Fitting an antibody to the helical face of a RelE/ParE family toxin

A helical surface that mixes exposed hydrophobic side chains with acids and arginines poses a double problem: a binder must cover the greasy parts without leaving nearby charges short of water or partners. Here that surface belongs to a type II toxin-antitoxin RelE/ParE family toxin from Phenylobacterium, and the binder is an antibody Fv. The structures and the effects of all swaps are inferred by computation, not measured.

Target: MTRSVRRSAAAEQDLTDIWVTIAKDRPLVADRVLTALLEAEDRLADHPQLGRLRPELPGQLRSWSVAPFVIFYRVLEDQILVIRVLHGARDLGDALPASDGE

Starting antibody: VH: QVQLVQSGAEVKKPGASVKVSCKAFGYTPNQIFSHWVRQAPGQGLEWVGWISLDSGLTKYAQKFQGRVTMTRDTSISTAYMELSRLRSDDTAVYYCARIDISLGFAFDSWGQGTMVTVSS VL: DIQMTQSPSSVSASVGDRVTIACQASQYYSNYVNWYQQRPGKAPQLLIYKVSNLHSGVPSRFSGSGSGTDFTLTINSLQPEDFATYYCQQTYVTLSTFGGGTKLEIK

A model of the two together, with the target as the first chain:
């Protein structure tokens, strides 16, 4: 069963910022990176358990690396929800909000 | 400066498909996405989707998923949008547009528009 | 889901008036908020990009501002050529969303 991909507004902003940052100097590389991230999202929608469960992070997240970036997502009934797409060197405490109840 | 020239007006019956073309003229080294926007008579702008002219990757607005197909032919600098299973409410002007990276993804180049009329 | 709510849907004004048009994003904000002018029978033209930057050739009577989910276009001292329809847009690399438009009519 294939789920659709949905993204939070923050994840949409993350992808846009990644692209803009690379495209200033290397627009074709930026498109290649975006393509790799979007194809990874589609793969995760097809196989939601591929990402590593991250119980130490709020919100029941899974993560999947597309170096140097990491996709953080939740599995929902009919979709995956991409929460953030972050550079692997970033401080996760500032970038990932507490769970919805916090 | 890029100029975008679209194919001519189309009249279609419900259930048919339409394929609109958008040919680019001029300098385009940083414009790698072709966007499509439609506007029904007297209505606002509605984003349809985009195609990467480099990779062929597409993204479509949810409303059009399953009915729209975007393709390109880089040898003639042309992008295409095909909309299938047409309904009367698909009657609209269809625009192609390009972004400028230095303008933060704003659509700074627009085609002249292609009127598609769906009538029984 | 990201939606842009634009208000008012129409406004009547006179040459010389100040007009303010508002857009509100339904969720998170983005600094990639743009404004377009569309004259009847013509394709839209870019006015303002990234909230507040005037596109080349756009008169200084146009200005944009906003943050969070709330964005505005202001036209100071309307001129006859400013009577048109105006659209806000939020753009991400993966998708774009337009507001419903504001028709600015001569009073």
């Amino acid at each position: 069963m294939t789920r659709s991909v949905r993204r939070s507004a923050a994840a949409e902003q993350d992808l846009t910022d990644i692209w803009v940052t690379i495209a200033k100097d290397r627009p074709l590389v930026a498109d290649r990176v975006l393509t790799a991230l979007l194809e990874a999202e589609d793969r995760l929608a097809d196989h939601p358990q591929l990402g590593r469960l991250r119980p130490e992070l709020p919100g029941q997240l899974r993560s999947w690396s597309v170096a140097p970036f990491v996709i953080f997502y939740r599995v929902l009934e009919d979709q995956i929800l991409v929460i953030r797409v972050l550079h692997g060197a970033r401080d996760l405490g500032d970038a990932l909000p507490a769970s919805d109840g916090e | 400066q890029v100029q975008l020239v679209q194919s001519g007006a189309e009249v279609k019956k419900p259930g048919a498909s339409v394929k609109v073309s958008c040919k680019a003229f001029g300098y385009t080294p940083n414009q790698i996405f072709s966007h499509w926007v439609r506007q029904a008579p007297g209505q606002g702008l509605e984003w349809v989707g985009w195609i990467s002219l480099d990779s062929g990757l597409t993204k479509y607005a949810q409303k059009f998923q399953g009915r729209v197909t975007m393709t390109r032919d880089t040898s003639i600098s042309t992008a295409y949008m095909e909309l299938s299973r047409l309904r009367s409410d698909d009657t609209a002007v269809y625009y192609c547009a390009r972004i400028d990276i230095s303008l933060g993804f704003a659509f700074d180049s627009w085609g002249q528009g292609t009127m598609v009329t769906v009538s029984s | 889901d990201i939606q842009m709510t634009q208000s008012p849907s129409s406004v009547s004004a006179s040459v010389g008036d100040r007009v303010t048009i508002a857009c509100q994003a339904s969720q998170y904000y983005s600094n990639y908020v743009n404004w377009y002018q569309q004259r009847p029978g013509k394709a839209p033209q870019l006015l303002i990009y990234k909230v507040s930057n005037l596109h080349s050739g756009v008169p200084s009577r146009f200005s944009g501002s906003g943050s969070g989910t709330d964005f505005t276009l202001t036209i100071n001292s309307l001129q006859p050529e400013d009577f048109a329809t105006y659209y806000c847009q939020q753009t991400y690399v993966t998708l774009s969303t337009f507001g419903g438009g504001t028709k600015l009519e001569i009073k």

Numbering runs sequentially along each chain. Antibody residues are marked heavy or light, and unmarked residues are the toxin's. Each design is built from, and compared with, the parent sequence, meaning the best so far.

The first design is light S30T/N31S/V93Y. Light S30 hydrogen-bonds to Q13, which light N31 grazes. In CDR-L3, light V93 nestles among L15, T16, W19 and L34, its backbone bonded to T16. Predicted binding is far weaker, and the swaps are dropped. No reliable pose emerges. Tyrosine may overcrowd the valine's site in these surroundings, though its effect is not isolated.

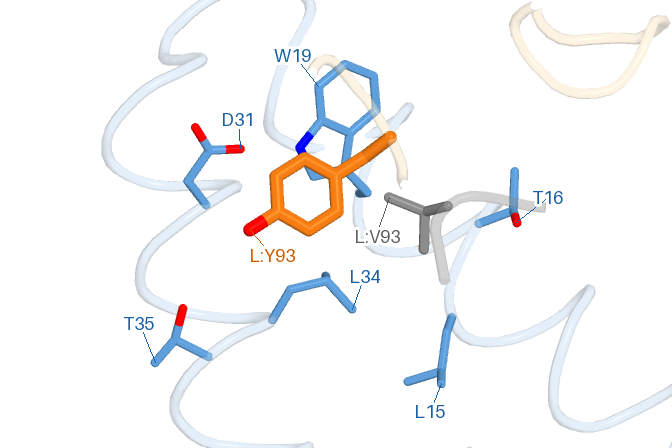
Light V93Y, old side chain gray and new orange, is shown with target L15, T16, W19 and L34 in blue. The close-ups each come from a single predicted structure, whose polar contacts are dashed; the description keeps to bonds found in a majority of the models.

Next come heavy L57D/I101T and light Y92T. Heavy L57 rests on T35 and L38, heavy I101 on W19 and A23, and light Y92 on E12 and Q13. Computed binding goes down sharply, so the parent sequence stays. The complex is uncertain, but an acid replacing leucine near E39 and D42 is a plausible cause.

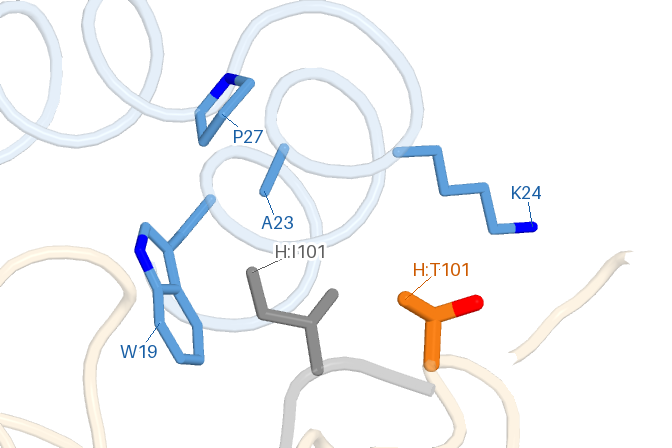
Heavy I101T is shown with target W19, A23, K24 and P27.

Heavy P29E/I101T pairs the same CDR-H3 swap, over W19 and A23, with replacement of a CDR-H1 proline that has no lasting target contact. Predicted binding is stronger, and this becomes the parent sequence. Threonine keeps both contacts and glutamate adds none, leaving the gain unexplained.

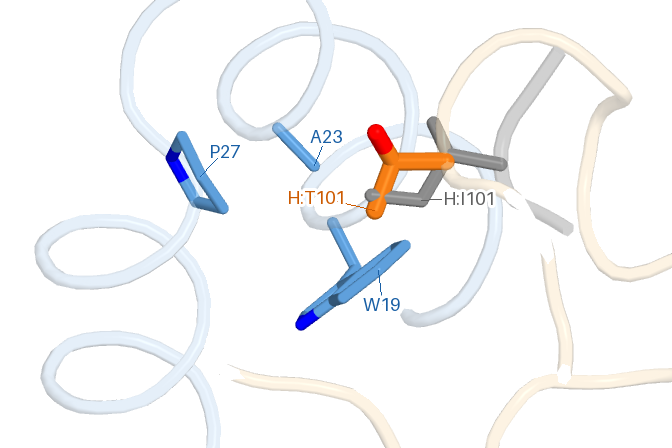
Heavy I101T appears beside target W19, A23 and P27.

Heavy T101G with light S30A/N31S removes that threonine from W19 and A23 and alters the CDR-L1 residues that hydrogen-bond to Q13. Computed binding holds level, and the parent sequence is kept. Glycine only skims the helix and light A30 loses its bond, while light S31 still bonds to Q13 and heavy I32 reaches P27. The lost contacts seem dispensable or compensated.

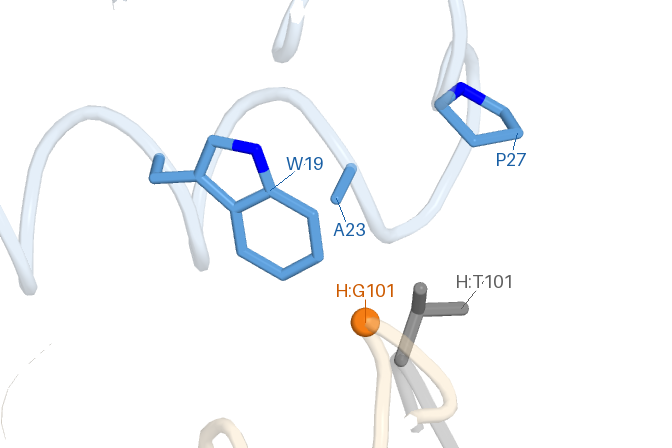
Heavy T101G is drawn with target W19, A23 and P27.

Heavy S52H/I99R with light V93L changes the serine bonded to D31, an isoleucine against W19, and the valine among L15, T16, W19 and L34. The result is much weaker predicted binding, and the design is set aside. Without a dependable pose the cause is uncertain, but all three side chains grow, and arginine may bury a charge beside W19.

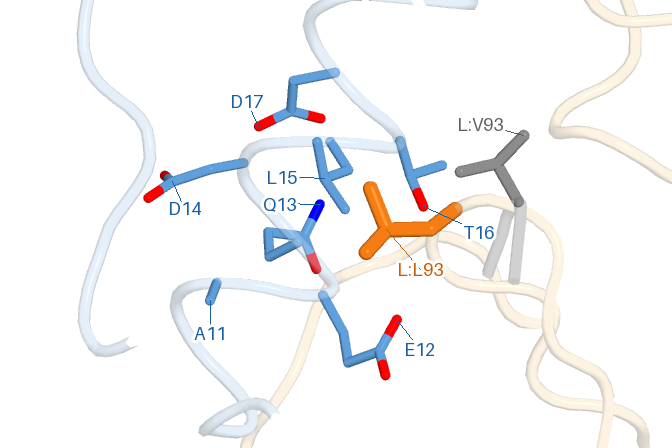
Light V93L, laid onto the parent's pose, is shown with target A11 through D17.

In heavy G104F with light L95R, the old residues only brush V20 and E12, respectively. Predicted binding is essentially unchanged, and neither swap is retained. Phenylalanine settles against V20 while arginine stays marginal to E12, so an added contact need not improve a design.

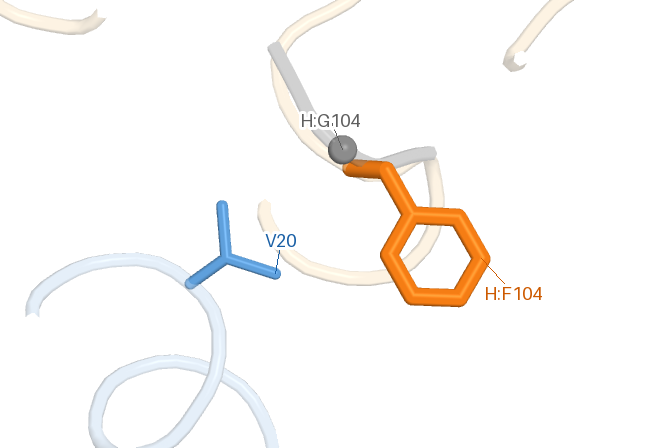
Heavy G104F appears with target V20.

Heavy S52T/I99V and light Y32F are chemically conservative swaps. Heavy S52 bonds to D31, heavy I99 touches W19, and light Y32 lies along Q13, T16 and V20 while bonding to D17. Computed binding falls steeply, leaving the parent sequence in place. No trustworthy complex is predicted. Threonine's extra methyl might disturb the D31 bond, but the other swaps could contribute.

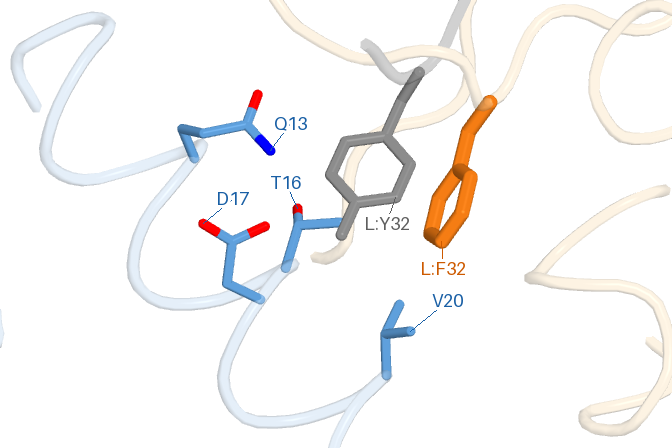
Light Y32F is shown with target Q13, T16, D17 and V20.

Heavy F105V with light V93Y shrinks a residue covering T16 and W19 and enlarges the valine that shares those partners. Predicted binding stays about the same, as does the choice of parent sequence. Tyrosine keeps the backbone bond to T16 and meets W19, L34 and L38, while heavy V105 hardly reaches the toxin. Removing one ring may make room for another, although this design also differs elsewhere from the first.

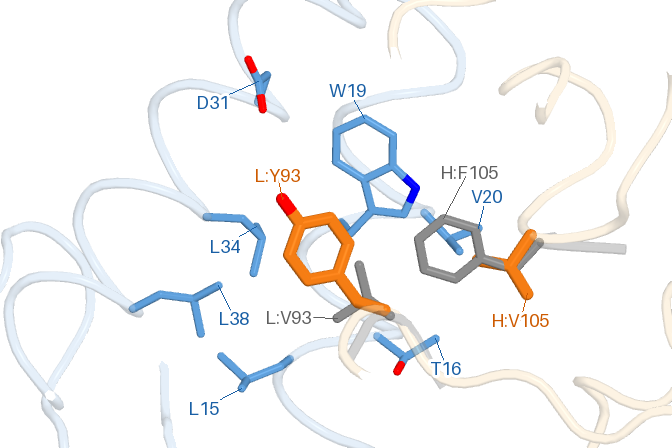
Light V93Y and heavy F105V are drawn with target T16, W19, V20, L34 and L38.

The next design carries heavy I32Y/K59R and light Y92T. Heavy I32 has no consistent contact in this parent, heavy K59 lies on L38 near R7, and light Y92 covers E12 and Q13. Computed binding goes up, and all three swaps carry forward. Heavy Y32 meets L28, heavy R59 adds a salt bridge to D42 and a hydrogen bond to the L38 backbone, and light T92 bonds to E12. Better pairing with the toxin's acids may explain the gain, though no single swap can claim it.

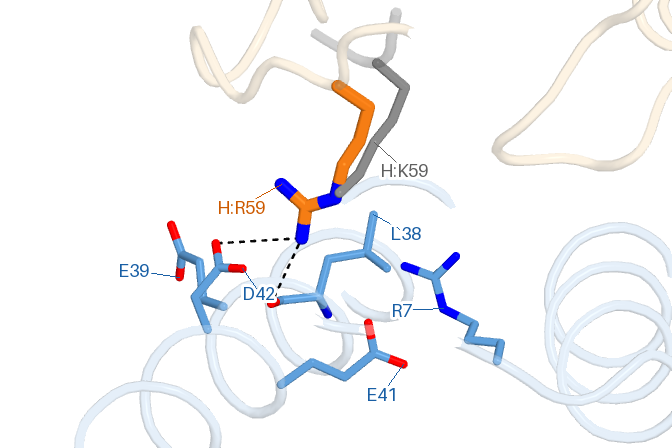
Heavy K59R is shown with target R7, L38, E39 and D42.

Heavy L57D/F105L replaces the leucine on T35 and L38 and the ring on T16, W19 and V20. Predicted binding is far weaker, and both swaps are discarded. The pose is unresolved, as in the earlier design containing heavy L57D, which strengthens the suspicion that nearby target acids repel the aspartate.

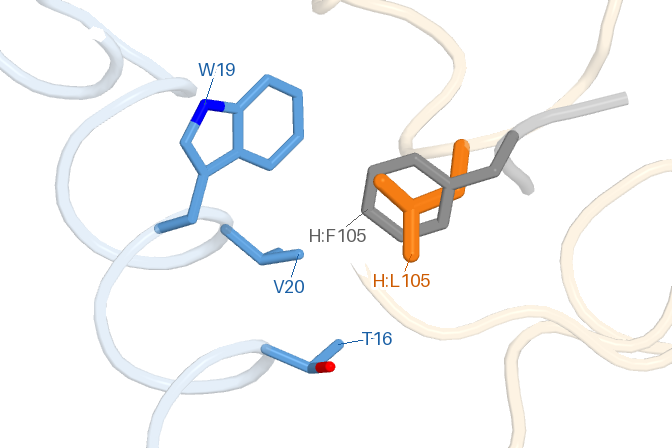
Heavy F105L appears with target T16, W19 and V20.

Heavy Y32I/F105L makes the same change over T16, W19 and V20 while returning the tyrosine on L28 to isoleucine. Computed binding rises, giving a new parent sequence. Heavy I32 touches P27 and D31, heavy L105 holds W19 and V20, and heavy T101 gains a hydrogen bond to the A23 backbone. The smaller side chains may let the loops seat better. Since leucine is accommodated here, heavy L57D is the likelier cause of the preceding loss.

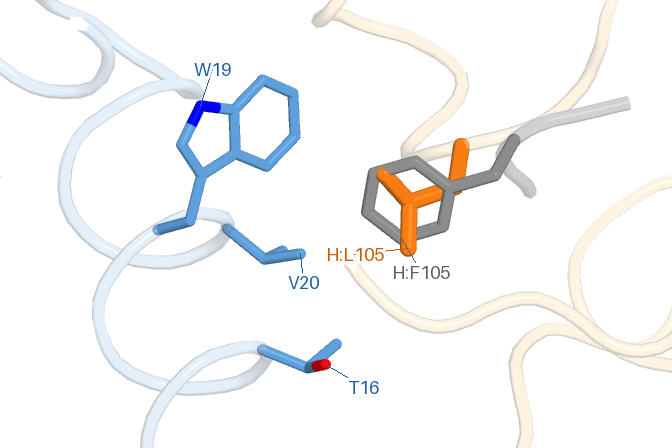
Heavy F105L is drawn against target T16, W19 and V20.

Heavy I32L with light Y32N alters the isoleucine on P27 and D31 and the tyrosine on T16 and V20. There is little change in predicted binding, so the parent sequence stands. Leucine adds L28 to its contacts, whereas asparagine scarcely meets the helix, suggesting that the light-chain ring is not essential.

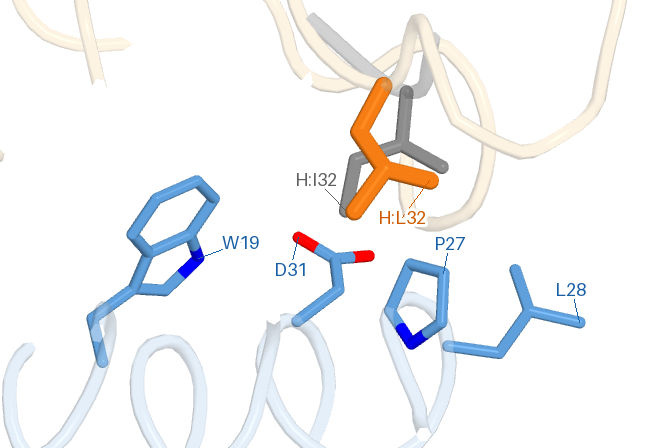
Heavy I32L is shown with target W19, P27, L28 and D31.

Heavy F33L and light Y29R replace two aromatics, the first against W19 and the second against A9 and E12. Computed binding hardly moves, and the swaps are not adopted. Leucine still covers W19, and arginine keeps A9 while bonding to the R7 backbone, apparently an even exchange.

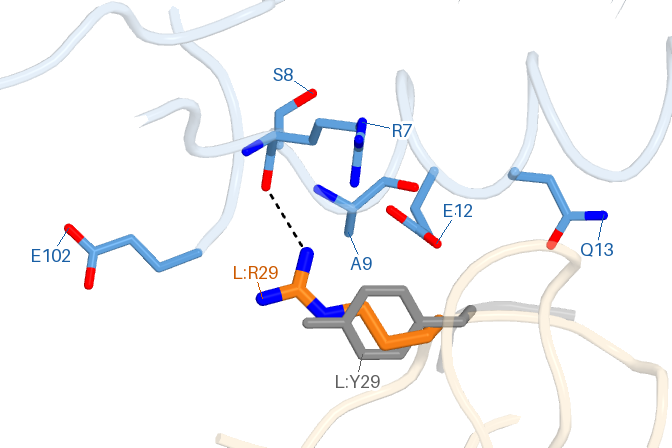
Light Y29R appears with target R7, A9, E12 and Q13.

Heavy R59Q with light Y32V changes the arginine that touches L38 and pairs with D42, along with the tyrosine over T16 and V20. Predicted binding is similar, and the parent sequence remains. Glutamine retains L38 without the salt bridge, and valine just grazes T16. Relief of repulsion from R7, or new contacts elsewhere, may offset the losses.

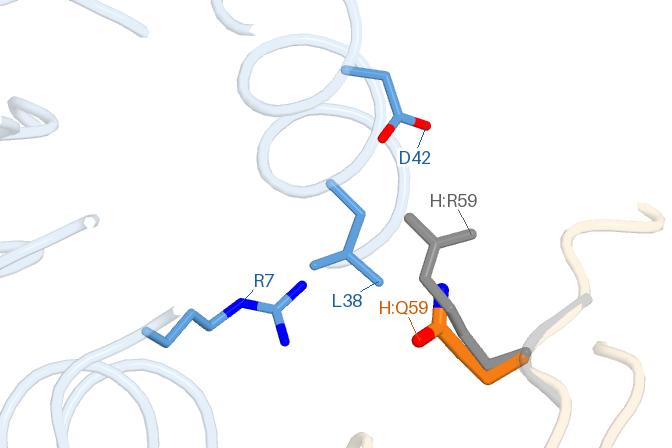
Heavy R59Q is drawn with target R7, L38 and D42.

Heavy I32D/R59Y replaces the isoleucine on P27 and D31 and that same arginine at L38 and D42. Computed binding drops a long way, and the design is abandoned. The antibody takes a different pose, with aspartate making no stable contact and tyrosine only brushing L28. Repulsion between the new acid and D31 is a reasonable guess, though tyrosine may also fit poorly.

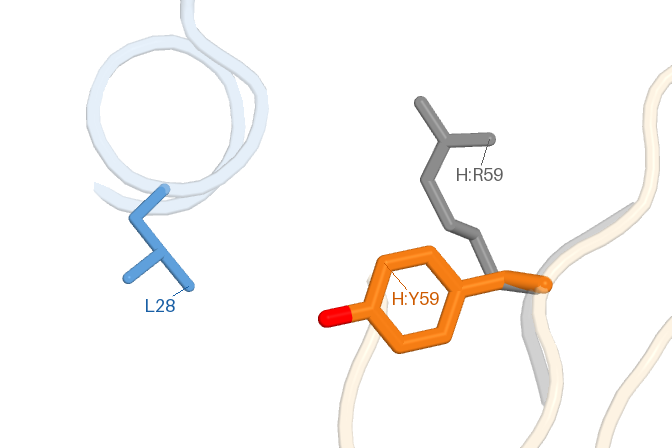
Heavy R59Y is shown near target L28, with the old binder laid onto the new pose.

Heavy L57K/R59K/G104I changes the leucine on T35 and L38, the arginine paired with D42, and a glycine that skims W19. Predicted binding is stronger, and the swaps are kept. Heavy K57 lies along T35, L38 and E39 and takes over the D42 salt bridge, heavy K59 stays on L38, and heavy I104 covers V20. Lysine plausibly suits heavy 57 because its hydrocarbon stem preserves packing while its tip reaches an acid, but the gain belongs to the set.

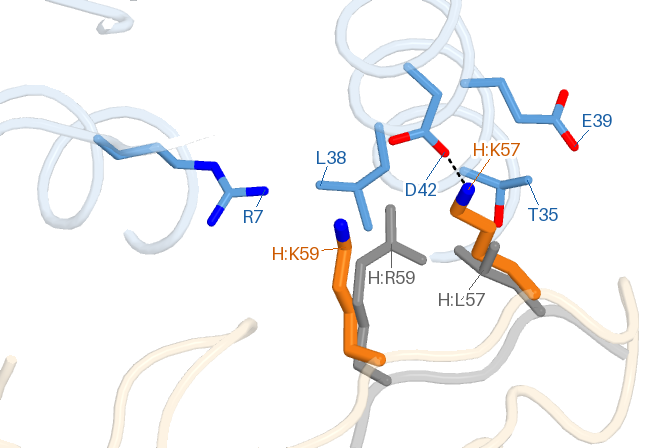
Heavy L57K/R59K is shown with target R7, T35, L38, E39 and D42.

This design is the best overall, with a confidently modelled interface and far stronger predicted binding than the start. Its net changes are heavy P29E/L57K/I101T/G104I/F105L and light Y92T.

Final antibody: VH: QVQLVQSGAEVKKPGASVKVSCKAFGYTENQIFSHWVRQAPGQGLEWVGWISLDSGKTKYAQKFQGRVTMTRDTSISTAYMELSRLRSDDTAVYYCARIDTSLILAFDSWGQGTMVTVSS VL: DIQMTQSPSSVSASVGDRVTIACQASQYYSNYVNWYQQRPGKAPQLLIYKVSNLHSGVPSRFSGSGSGTDFTLTINSLQPEDFATYYCQQTTVTLSTFGGGTKLEIK

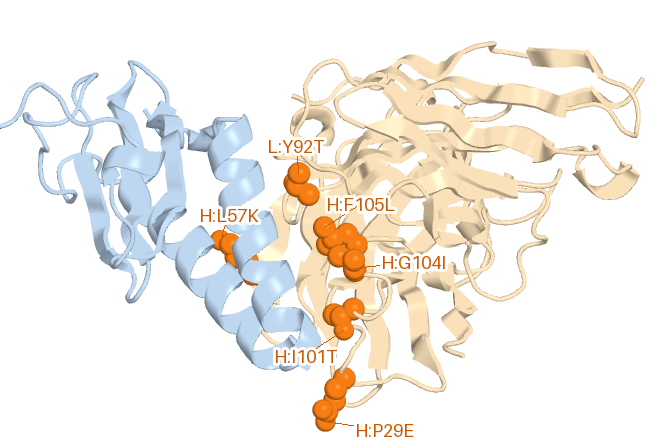
The whole final complex shows the target in pale blue, the antibody in pale orange, and side chains that differ from the start as orange spheres.

The predictions favor a compact, mostly hydrophobic cover for W19, V20 and L34. Light V93 and heavy I32, F33, W50, I99, T101, I104 and L105 supply it. Rings are not always needed, since leucine serves at heavy 33 and 105 and smaller residues are tolerated at light 32. Around this core, the favored designs give the toxin's acids polar partners: heavy S52 for D31, light T92 and T94 for E12, and a long positive side chain at heavy 57 or 59 that crosses L38 toward D42.

The predictions argue against acids at heavy 57 and 32, against changing heavy S52 and I99 together, and against extra bulk at light 93 unless room is made nearby. Each warning rests on combined swaps, so the blame assigned to any one position remains an inference.